# Side-chain swaps in a minibinder against an Hpt domain-containing protein

The target was an Hpt domain-containing protein from Ignavibacteria.

Target sequence: MRNNLNSAEFKYIRLDYLDELTGGDEEIMEEMLKLFLENTPVSLKNLGELCTQKNYEELKKAAHKFKPTLSYVGILELEGVVPEIEKLAGEADPEGKIPELLKELAFYCEKGVQEISSYFNKKQE

Starting binder sequence: SRRERNRQIARAVMDVVKKYGLFEELLELAQQLIRARTPAEIAAVVQEAQRLGEDVLEALQELLRQQ

Folding the sequences together gives this model.
């Protein structure tokens, strides 16, 4: 593949689904990766705030809204994490498990953000 | 081809996102459109957009007009 994405050294990010969604168009793939960079820190902060507030109705909605974005960056370590947060929020987190899941979500999302940011920084060189 | 169809949908989604700012909603609907095989499945996507809100439906209609 001639595009710079194929030469990227991603440890957590998997581009298979993004490639499928975009028909392999590098420009569109990069636009979607930039949106992940822009939206993910805001989404993580919002989920954390809603969890702290025990606002489970809004937490469930926010988790549901984040799923499609997370799905196209293909971080395998996060499979099931957001759906579980969504499910537990619907039950008002009776065992208090959501904070731990949010820490796991943030950890891997930040790894993905770092990898994508590094890709764009190297491309500008 | 299916790859060209996907590219066209993705391009249209990103153009509409720039205009309306409904990225997460439109991304979900675009994924459903990519999987849709029948007119009934496409109608279900439109119904879902209506359920999500008037602004989501308007954005989806704009996306469909670009097709």
């Amino acid at each position: 593949m001639r595009n710079n994405l194929n030469s990227a050294e991603f440890k957590y990010i998997r581009l298979d689904y993004l490639d499928e969604l975009t028909g392999g168009d590098e420009e569109i793939m990069e636009e979607m990766l930039k949106l992940f960079l822009e939206n993910t820190p805001v989404s993580l902060k919002n989920l954390g705030e809603l969890c702290t507030q025990k606002n489970y109705e809004e937490l469930k909605k926010a988790a549901h809204k984040f799923k499609p974005t997370l799905s196209y960056v293909g971080i395998l370590e996060l499979e099931g994490v957001v759906p579980e947060i969504e499910k537990l929020a619907g039950e008002a987190d009776p065992e208090g498990k959501i904070p731990e899941l949010l820490k796991e979500l943030a950890f891997y999302c930040e790894k993905g953000v770092q990898e994508i940011s590094s890709y764009f920084n190297k491309k500008q060189e | 081809s299916r790859r060209e169809r996907n590219r066209q949908i993705a391009r249209a989604v990103m153009d509409v996102v720039k205009k309306y700012g409904l990225f997460e909603e439109l991304l979900e609907l675009a994924q459903q459109l990519i999987r849709a095989r029948t007119p009934a499945e496409i109608a279900a996507v439109v119904q879902e957009a209506q359920r999500l809100g008037e602004d989501v439906l308007e954005a989806l209609q704009e996306l469909l007009r670009q097709q």

Every structure and binding effect described here was predicted by computation rather than measured.

## 1. Mutant E24R

The E24R mutant showed reduced predicted binding. Glu24, in the binder's second helix, had rested against target Lys65. Arginine only grazed that lysine and target Asn39, and neighboring binder Glu25 lost its salt bridge to Lys65. A positive charge was probably unwelcome beside the lysine, and the starting design remained the current lead.

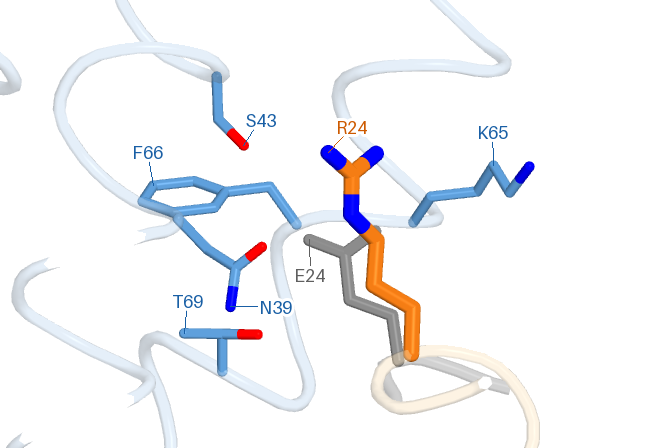
E24R near target Asn39, Ser43 and Lys65, with the old side chain in gray, the new one in orange and target residues in blue. These views use one predicted model apiece and draw its polar contacts as dashes; the text counts only contacts that most of the models share.

## 2. Mutant L27I

All told, L27I was predicted to bind no differently. Isoleucine covered target Pro68 and Tyr72 as leucine had, suggesting that either hydrophobic shape suited these rings. Added contacts from binder Phe23 and Gln31 brought no net benefit, and the swap was dropped.

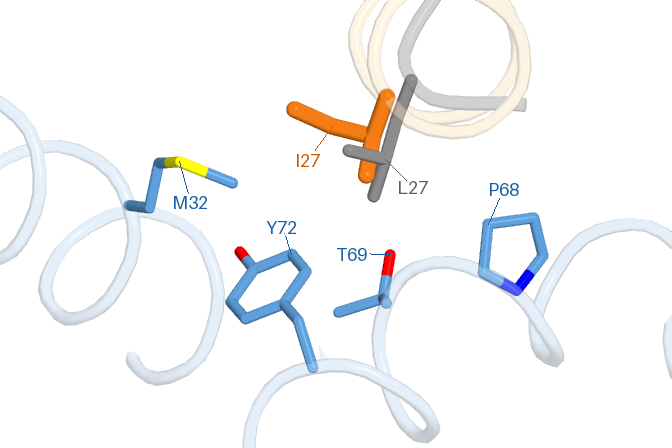
L27I beside target Pro68, Thr69 and Tyr72.

## 3. Mutant Q31D

Versus the current lead, Q31D bound about equally well in the model. The second-helix glutamine had hydrogen-bonded to target Ser71, whereas aspartate bonded to and lay against target Tyr17. That gain may have offset the loss of two binder contacts, Glu25 with target Lys65 and Glu28 with target Pro68. Glutamine stayed.

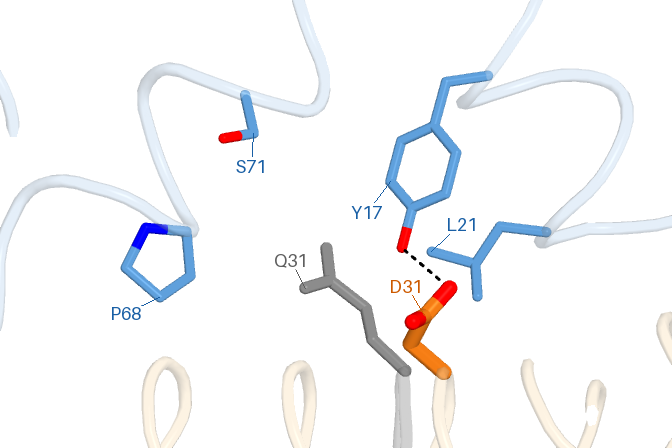
Q31D with target Tyr17, Pro68 and Ser71.

## 4. Mutant R7K

Checked in silico, R7K looked neutral and was not adopted. In the first helix, lysine reproduced arginine's packing and salt bridge with Asp25 in a target loop. Either long, positive side chain apparently served.

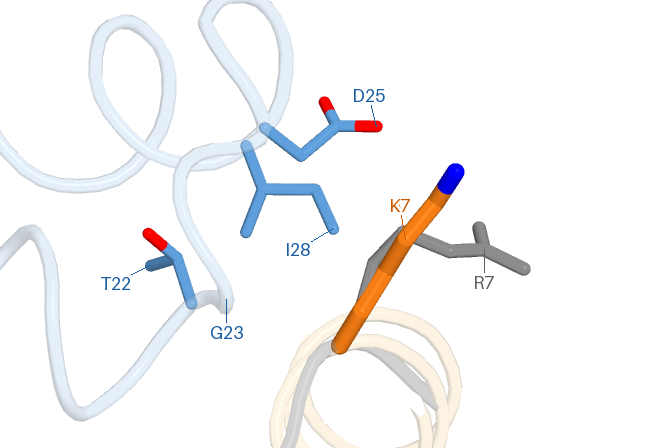
R7K next to target Gly23 and Asp25.

## 5. Mutant I34F

With I34F, the predicted outcome was a decline in binding. Ile34, in the second helix, had brushed target Leu21, but phenylalanine found no stable partner. Binder Arg2 gained a salt bridge to target Glu20, while binder Leu27, Glu28 and Gln31 lost contacts with target Tyr72, Pro68 and Ser71, respectively. The helix seemed to sit less snugly, and the swap was discarded.

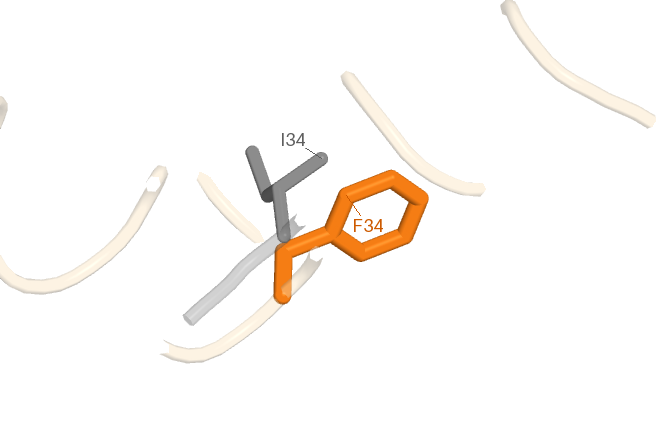
I34F, with the old binder laid onto the new pose and no target residue near enough to draw.

## 6. Mutant A10S

The A10S mutant showed essentially unchanged predicted binding. Ala10, in the first helix, had nestled against target Thr22 and Ile28, and serine kept only the threonine contact. A small polar group appeared tolerable, but alanine was retained.

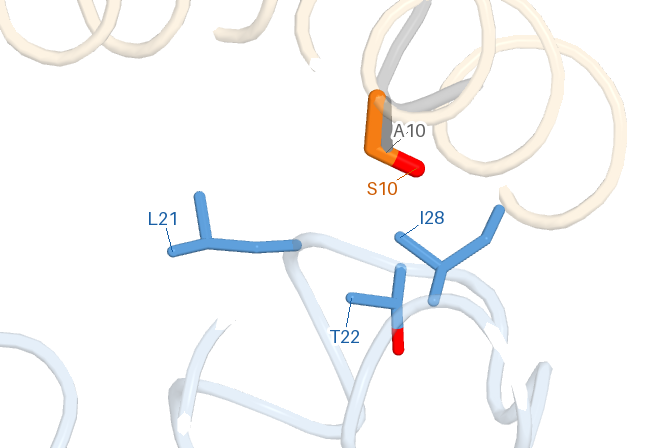
A10S facing target Thr22 and Ile28.

## 7. Mutant R7V

Overall, R7V was predicted to bind more weakly and was set aside. Short, uncharged valine touched target Gly23 instead of pairing with Asp25. Binder Arg11 took over that salt bridge but gave up its own with target Glu31, so the likely cost was one fewer charge pair.

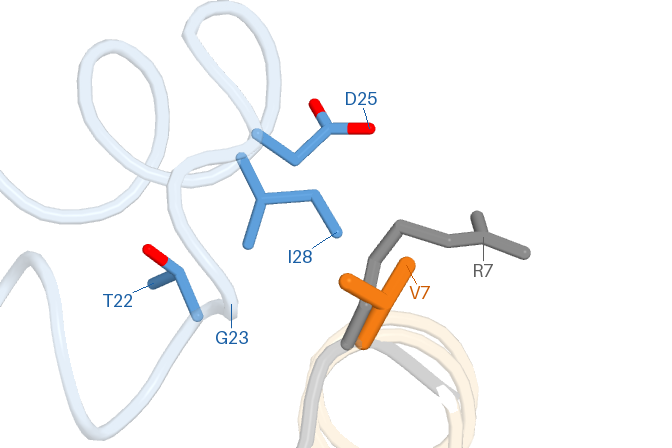
R7V near target Gly23, Asp25 and Ile28.

## 8. Mutant A10E

Compared with the current lead, A10E bound far worse in the prediction and was rejected. No reliable pose emerged, so its contacts could not be read. Since alanine and serine both fitted, glutamate was probably too large, or too costly to bury as a charge, against target Thr22 and Ile28.

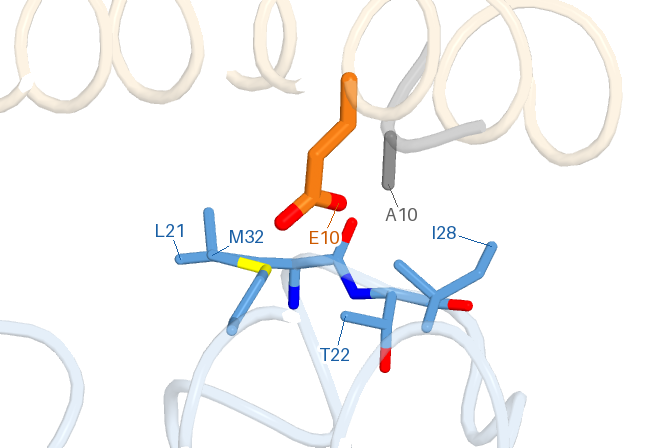
A10E laid onto the earlier design's pose, among target Leu21, Thr22, Ile28 and Met32.

## 9. Mutant R11A

In silico, R11A looked like an even trade. The first-helix arginine had lain along target Ile28 and formed a salt bridge with target Glu31, while alanine scarcely reached Ile28. That ion pair seemed dispensable, perhaps because water competed for both charges. The current lead stood.

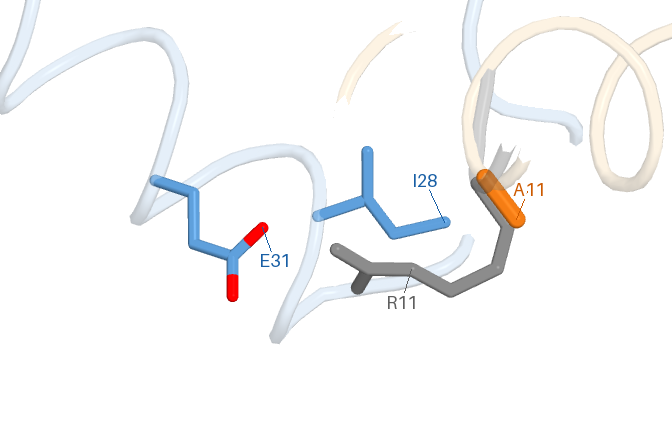
R11A opposite target Ile28 and Glu31.

## 10. Mutant R11F

The R11F swap produced no appreciable change in predicted binding and was not kept. Phenylalanine preserved the contact with target Ile28 without the salt bridge, and binder Met14 slipped off target Met32. Position 11 thus appeared indifferent to both size and charge.

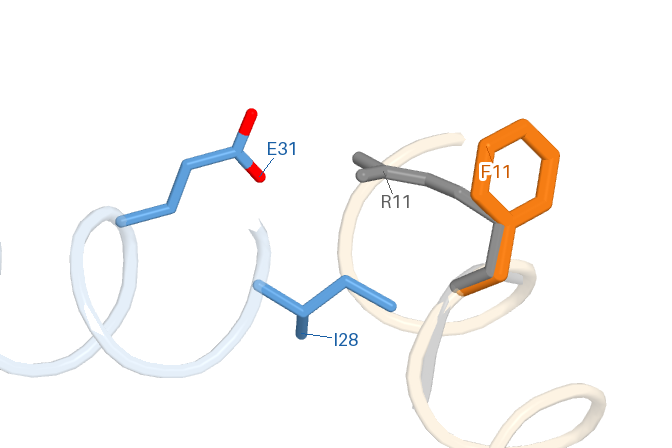
R11F alongside target Ile28 and Glu31.

## 11. Mutant M14L

The M14L mutant showed improved predicted binding and became the current lead. In the first helix, methionine had contacted target Glu31, Met32 and Leu35. Leucine kept the first two and exchanged Leu35 for Ile28, which binder Ala10 no longer touched. Its branched, less flexible side chain may have fitted this largely hydrophobic patch with less loss of freedom.

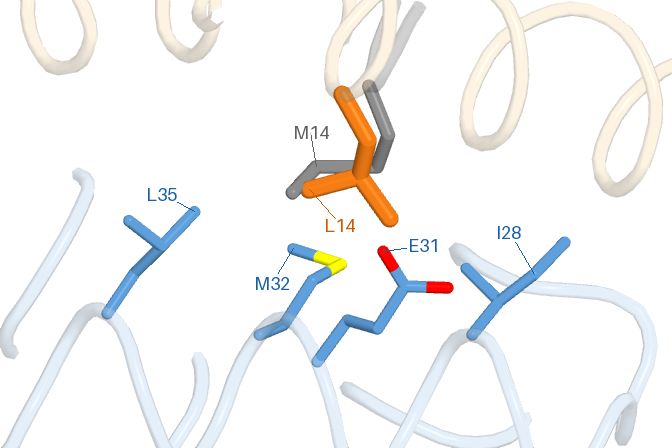
M14L against target Ile28, Glu31, Met32 and Leu35.

## 12. Mutant I34W

On balance, I34W was predicted to bind no differently from the current lead, which now carried Leu14. Tryptophan lay against target Leu21, as isoleucine did in this background, and added a hydrogen bond to its backbone. Phenylalanine cannot donate that bond, which may explain why it fared worse, though it was tried in the earlier design. New contacts from binder Asn6, Arg7 and Phe23 gave no advantage, and Ile34 stayed.

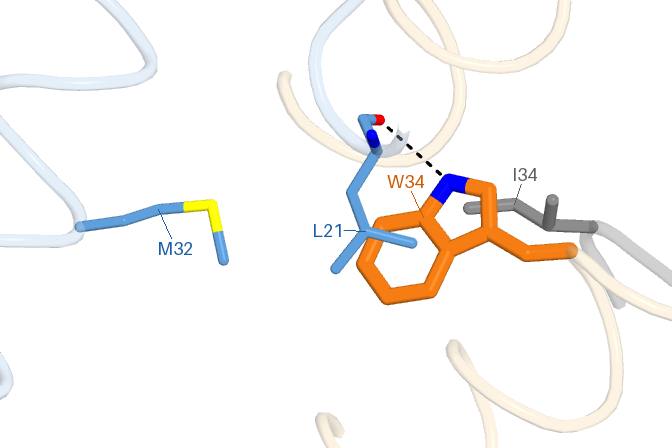
I34W with target Leu21 and Met32.

## 13. Mutant R7Y

Against the current lead, R7Y bound worse in the model and was dropped. Tyrosine reached target Asp25 and Ile28 but could not replace arginine's salt bridge to Asp25. Binder Arg11 also lost its pairing with target Glu31, and Leu14 its contact with target Met32. Together with the lysine and valine results, this pointed to positive charge as the useful feature.

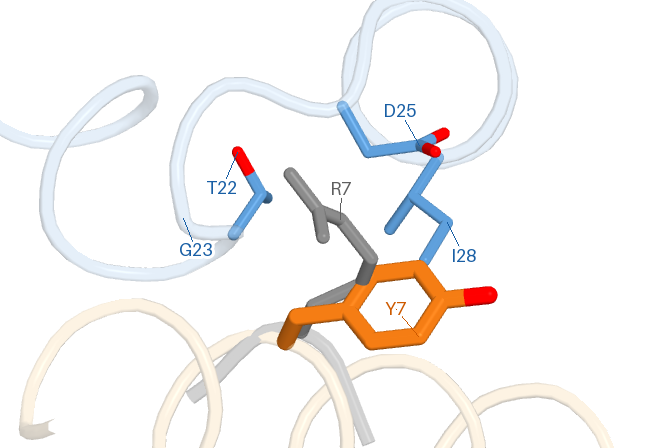
R7Y beside target Asp25 and Ile28.

## 14. Mutant L27A

By computation, L27A looked like a step down. Alanine still touched target Tyr72 and made a backbone hydrogen bond to it, but left target Pro68 uncovered. Extra contacts from binder Val17 and Phe23 did not compensate, suggesting that the site needed the bulk of leucine or isoleucine. Leucine was kept.

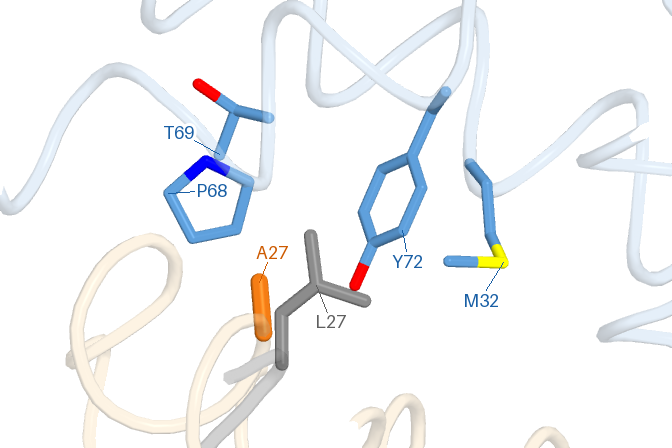
L27A facing target Pro68 and Tyr72.

## 15. Mutant N6Q

For N6Q, the predicted outcome was a steep decline, and the swap was rejected. Glutamine retained the hydrogen bond from this first-helix position to the backbone of target Glu20. Binder Arg2 gained a salt bridge to Glu20, while binder Gln31 lost its bond to target Ser71. These modest changes did not explain so large a drop.

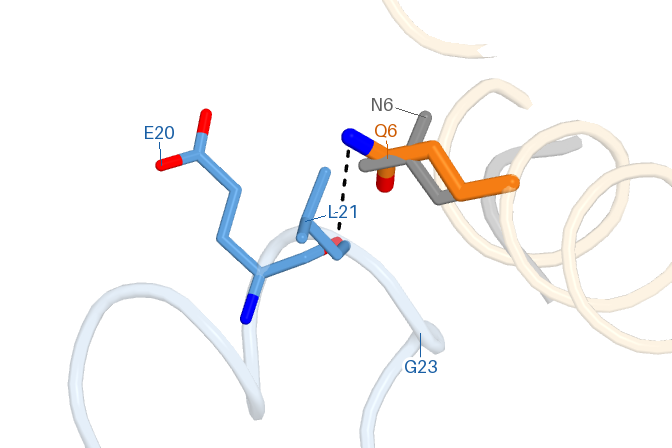
N6Q near target Glu20, Leu21 and Gly23.

## 16. Mutant V13F

The V13F mutant showed greatly improved predicted binding and became the current lead, with Leu14 carried along. Valine had made no lasting target contact, whereas phenylalanine reached from the first helix to target Met32. Binder Phe23 added contacts with target Asn39 and Thr69, and binder Glu24 hydrogen-bonded to target Ser43, although Gln31 let go of target Ser71. The ring plausibly filled vacant hydrophobic space and helped seat both helices.

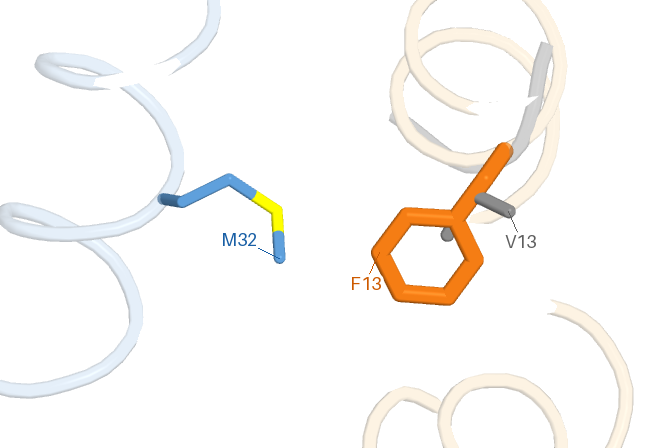
V13F with target Met32.

## 17. Mutant L27I

All told, L27I was predicted to bind no differently in the V13F/M14L background, and was again passed over. Isoleucine held target Pro68 and Tyr72 but missed Thr69, which leucine now touched. Binder Phe13 also lost its contact with target Met32, hinting that this contact alone did not account for the phenylalanine's benefit.

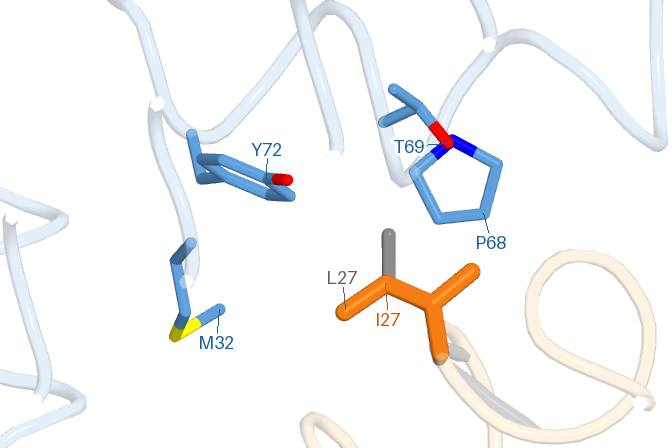
L27I among target Met32, Pro68, Thr69 and Tyr72.

## 18. Mutant E28S

Versus the current lead, E28S was computed to bind about equally well. The second-helix glutamate had hydrogen-bonded to target His64 and rested on Pro68, while serine merely skimmed the proline. The salt bridge from binder Arg11 to target Glu31 also disappeared. These polar interactions seemed to contribute little, and Glu28 remained.

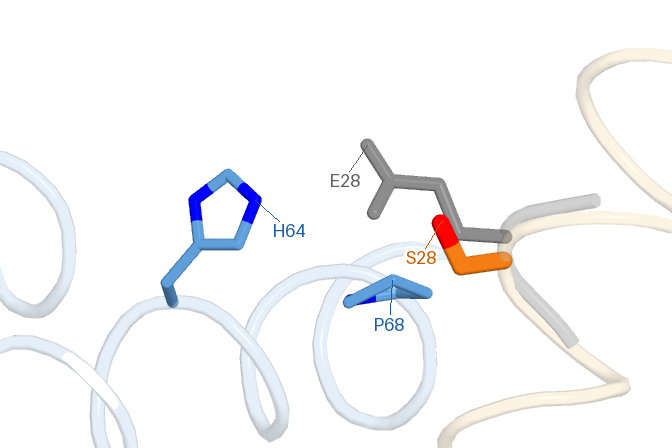
E28S opposite target His64 and Pro68.

## 19. Mutant Q31V

Checked in silico, Q31V looked like a draw and was not adopted. Glutamine had touched target Leu21 and Pro68 and hydrogen-bonded to the proline's backbone. Valine kept only the Leu21 contact. As with aspartate earlier, no particular hydrogen bond appeared necessary here.

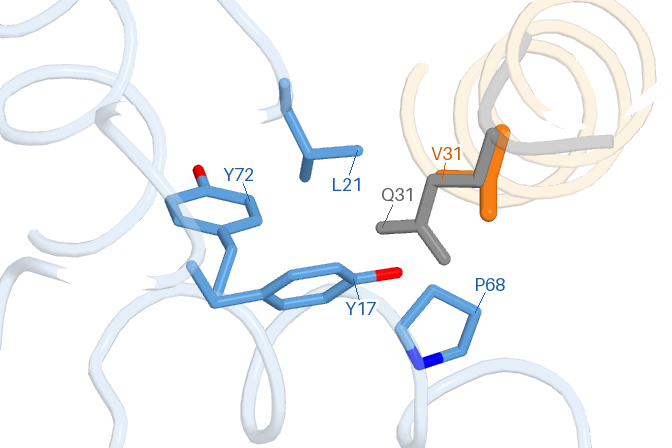
Q31V near target Tyr17, Leu21 and Pro68.

## What the target wants from a binder

The best design overall was V13F/M14L, which had a confidently modelled interface and was predicted to bind far better than the starting design.

Final binder sequence: SRRERNRQIARAFLDVVKKYGLFEELLELAQQLIRARTPAEIAAVVQEAQRLGEDVLEALQELLRQQ

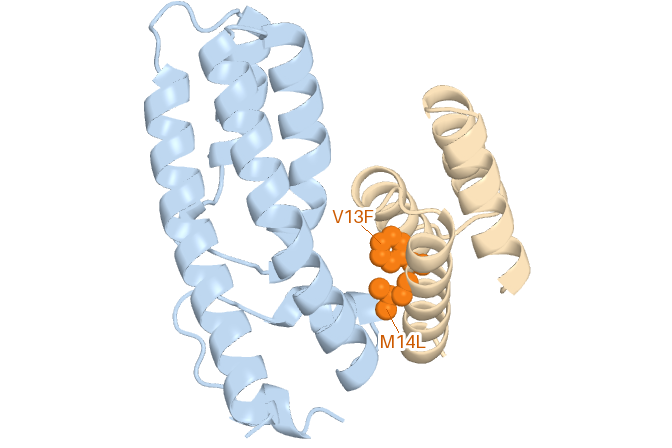
The final complex, with the target in pale blue, the binder in pale orange and the side chains changed by V13F/M14L as orange spheres.

The predictions favored a hydrophobic center. On the binder's first helix, that meant phenylalanine at position 13 and leucine at 14, over the target surface around Ile28 and Met32. On the second, it meant leucine or isoleucine at 27 against target Pro68 and Tyr72. Binder Phe23 also lay in this center, touching target Leu35, Asn39, Thr69 and Tyr72, but was never varied.

Around it, the predictions favored arginine or lysine at binder position 7 for target Asp25, a small residue at 10 against target Thr22, asparagine at 6 by the backbone of target Glu20, and glutamate at 24 near target Lys65. Binder positions 11, 28 and 31 tolerated every swap tried, and 34 accepted isoleucine or tryptophan.

The predictions argued most strongly against glutamate at binder position 10 and glutamine at 6. They also disfavored valine or tyrosine at 7, arginine at 24, alanine at 27 and phenylalanine at 34.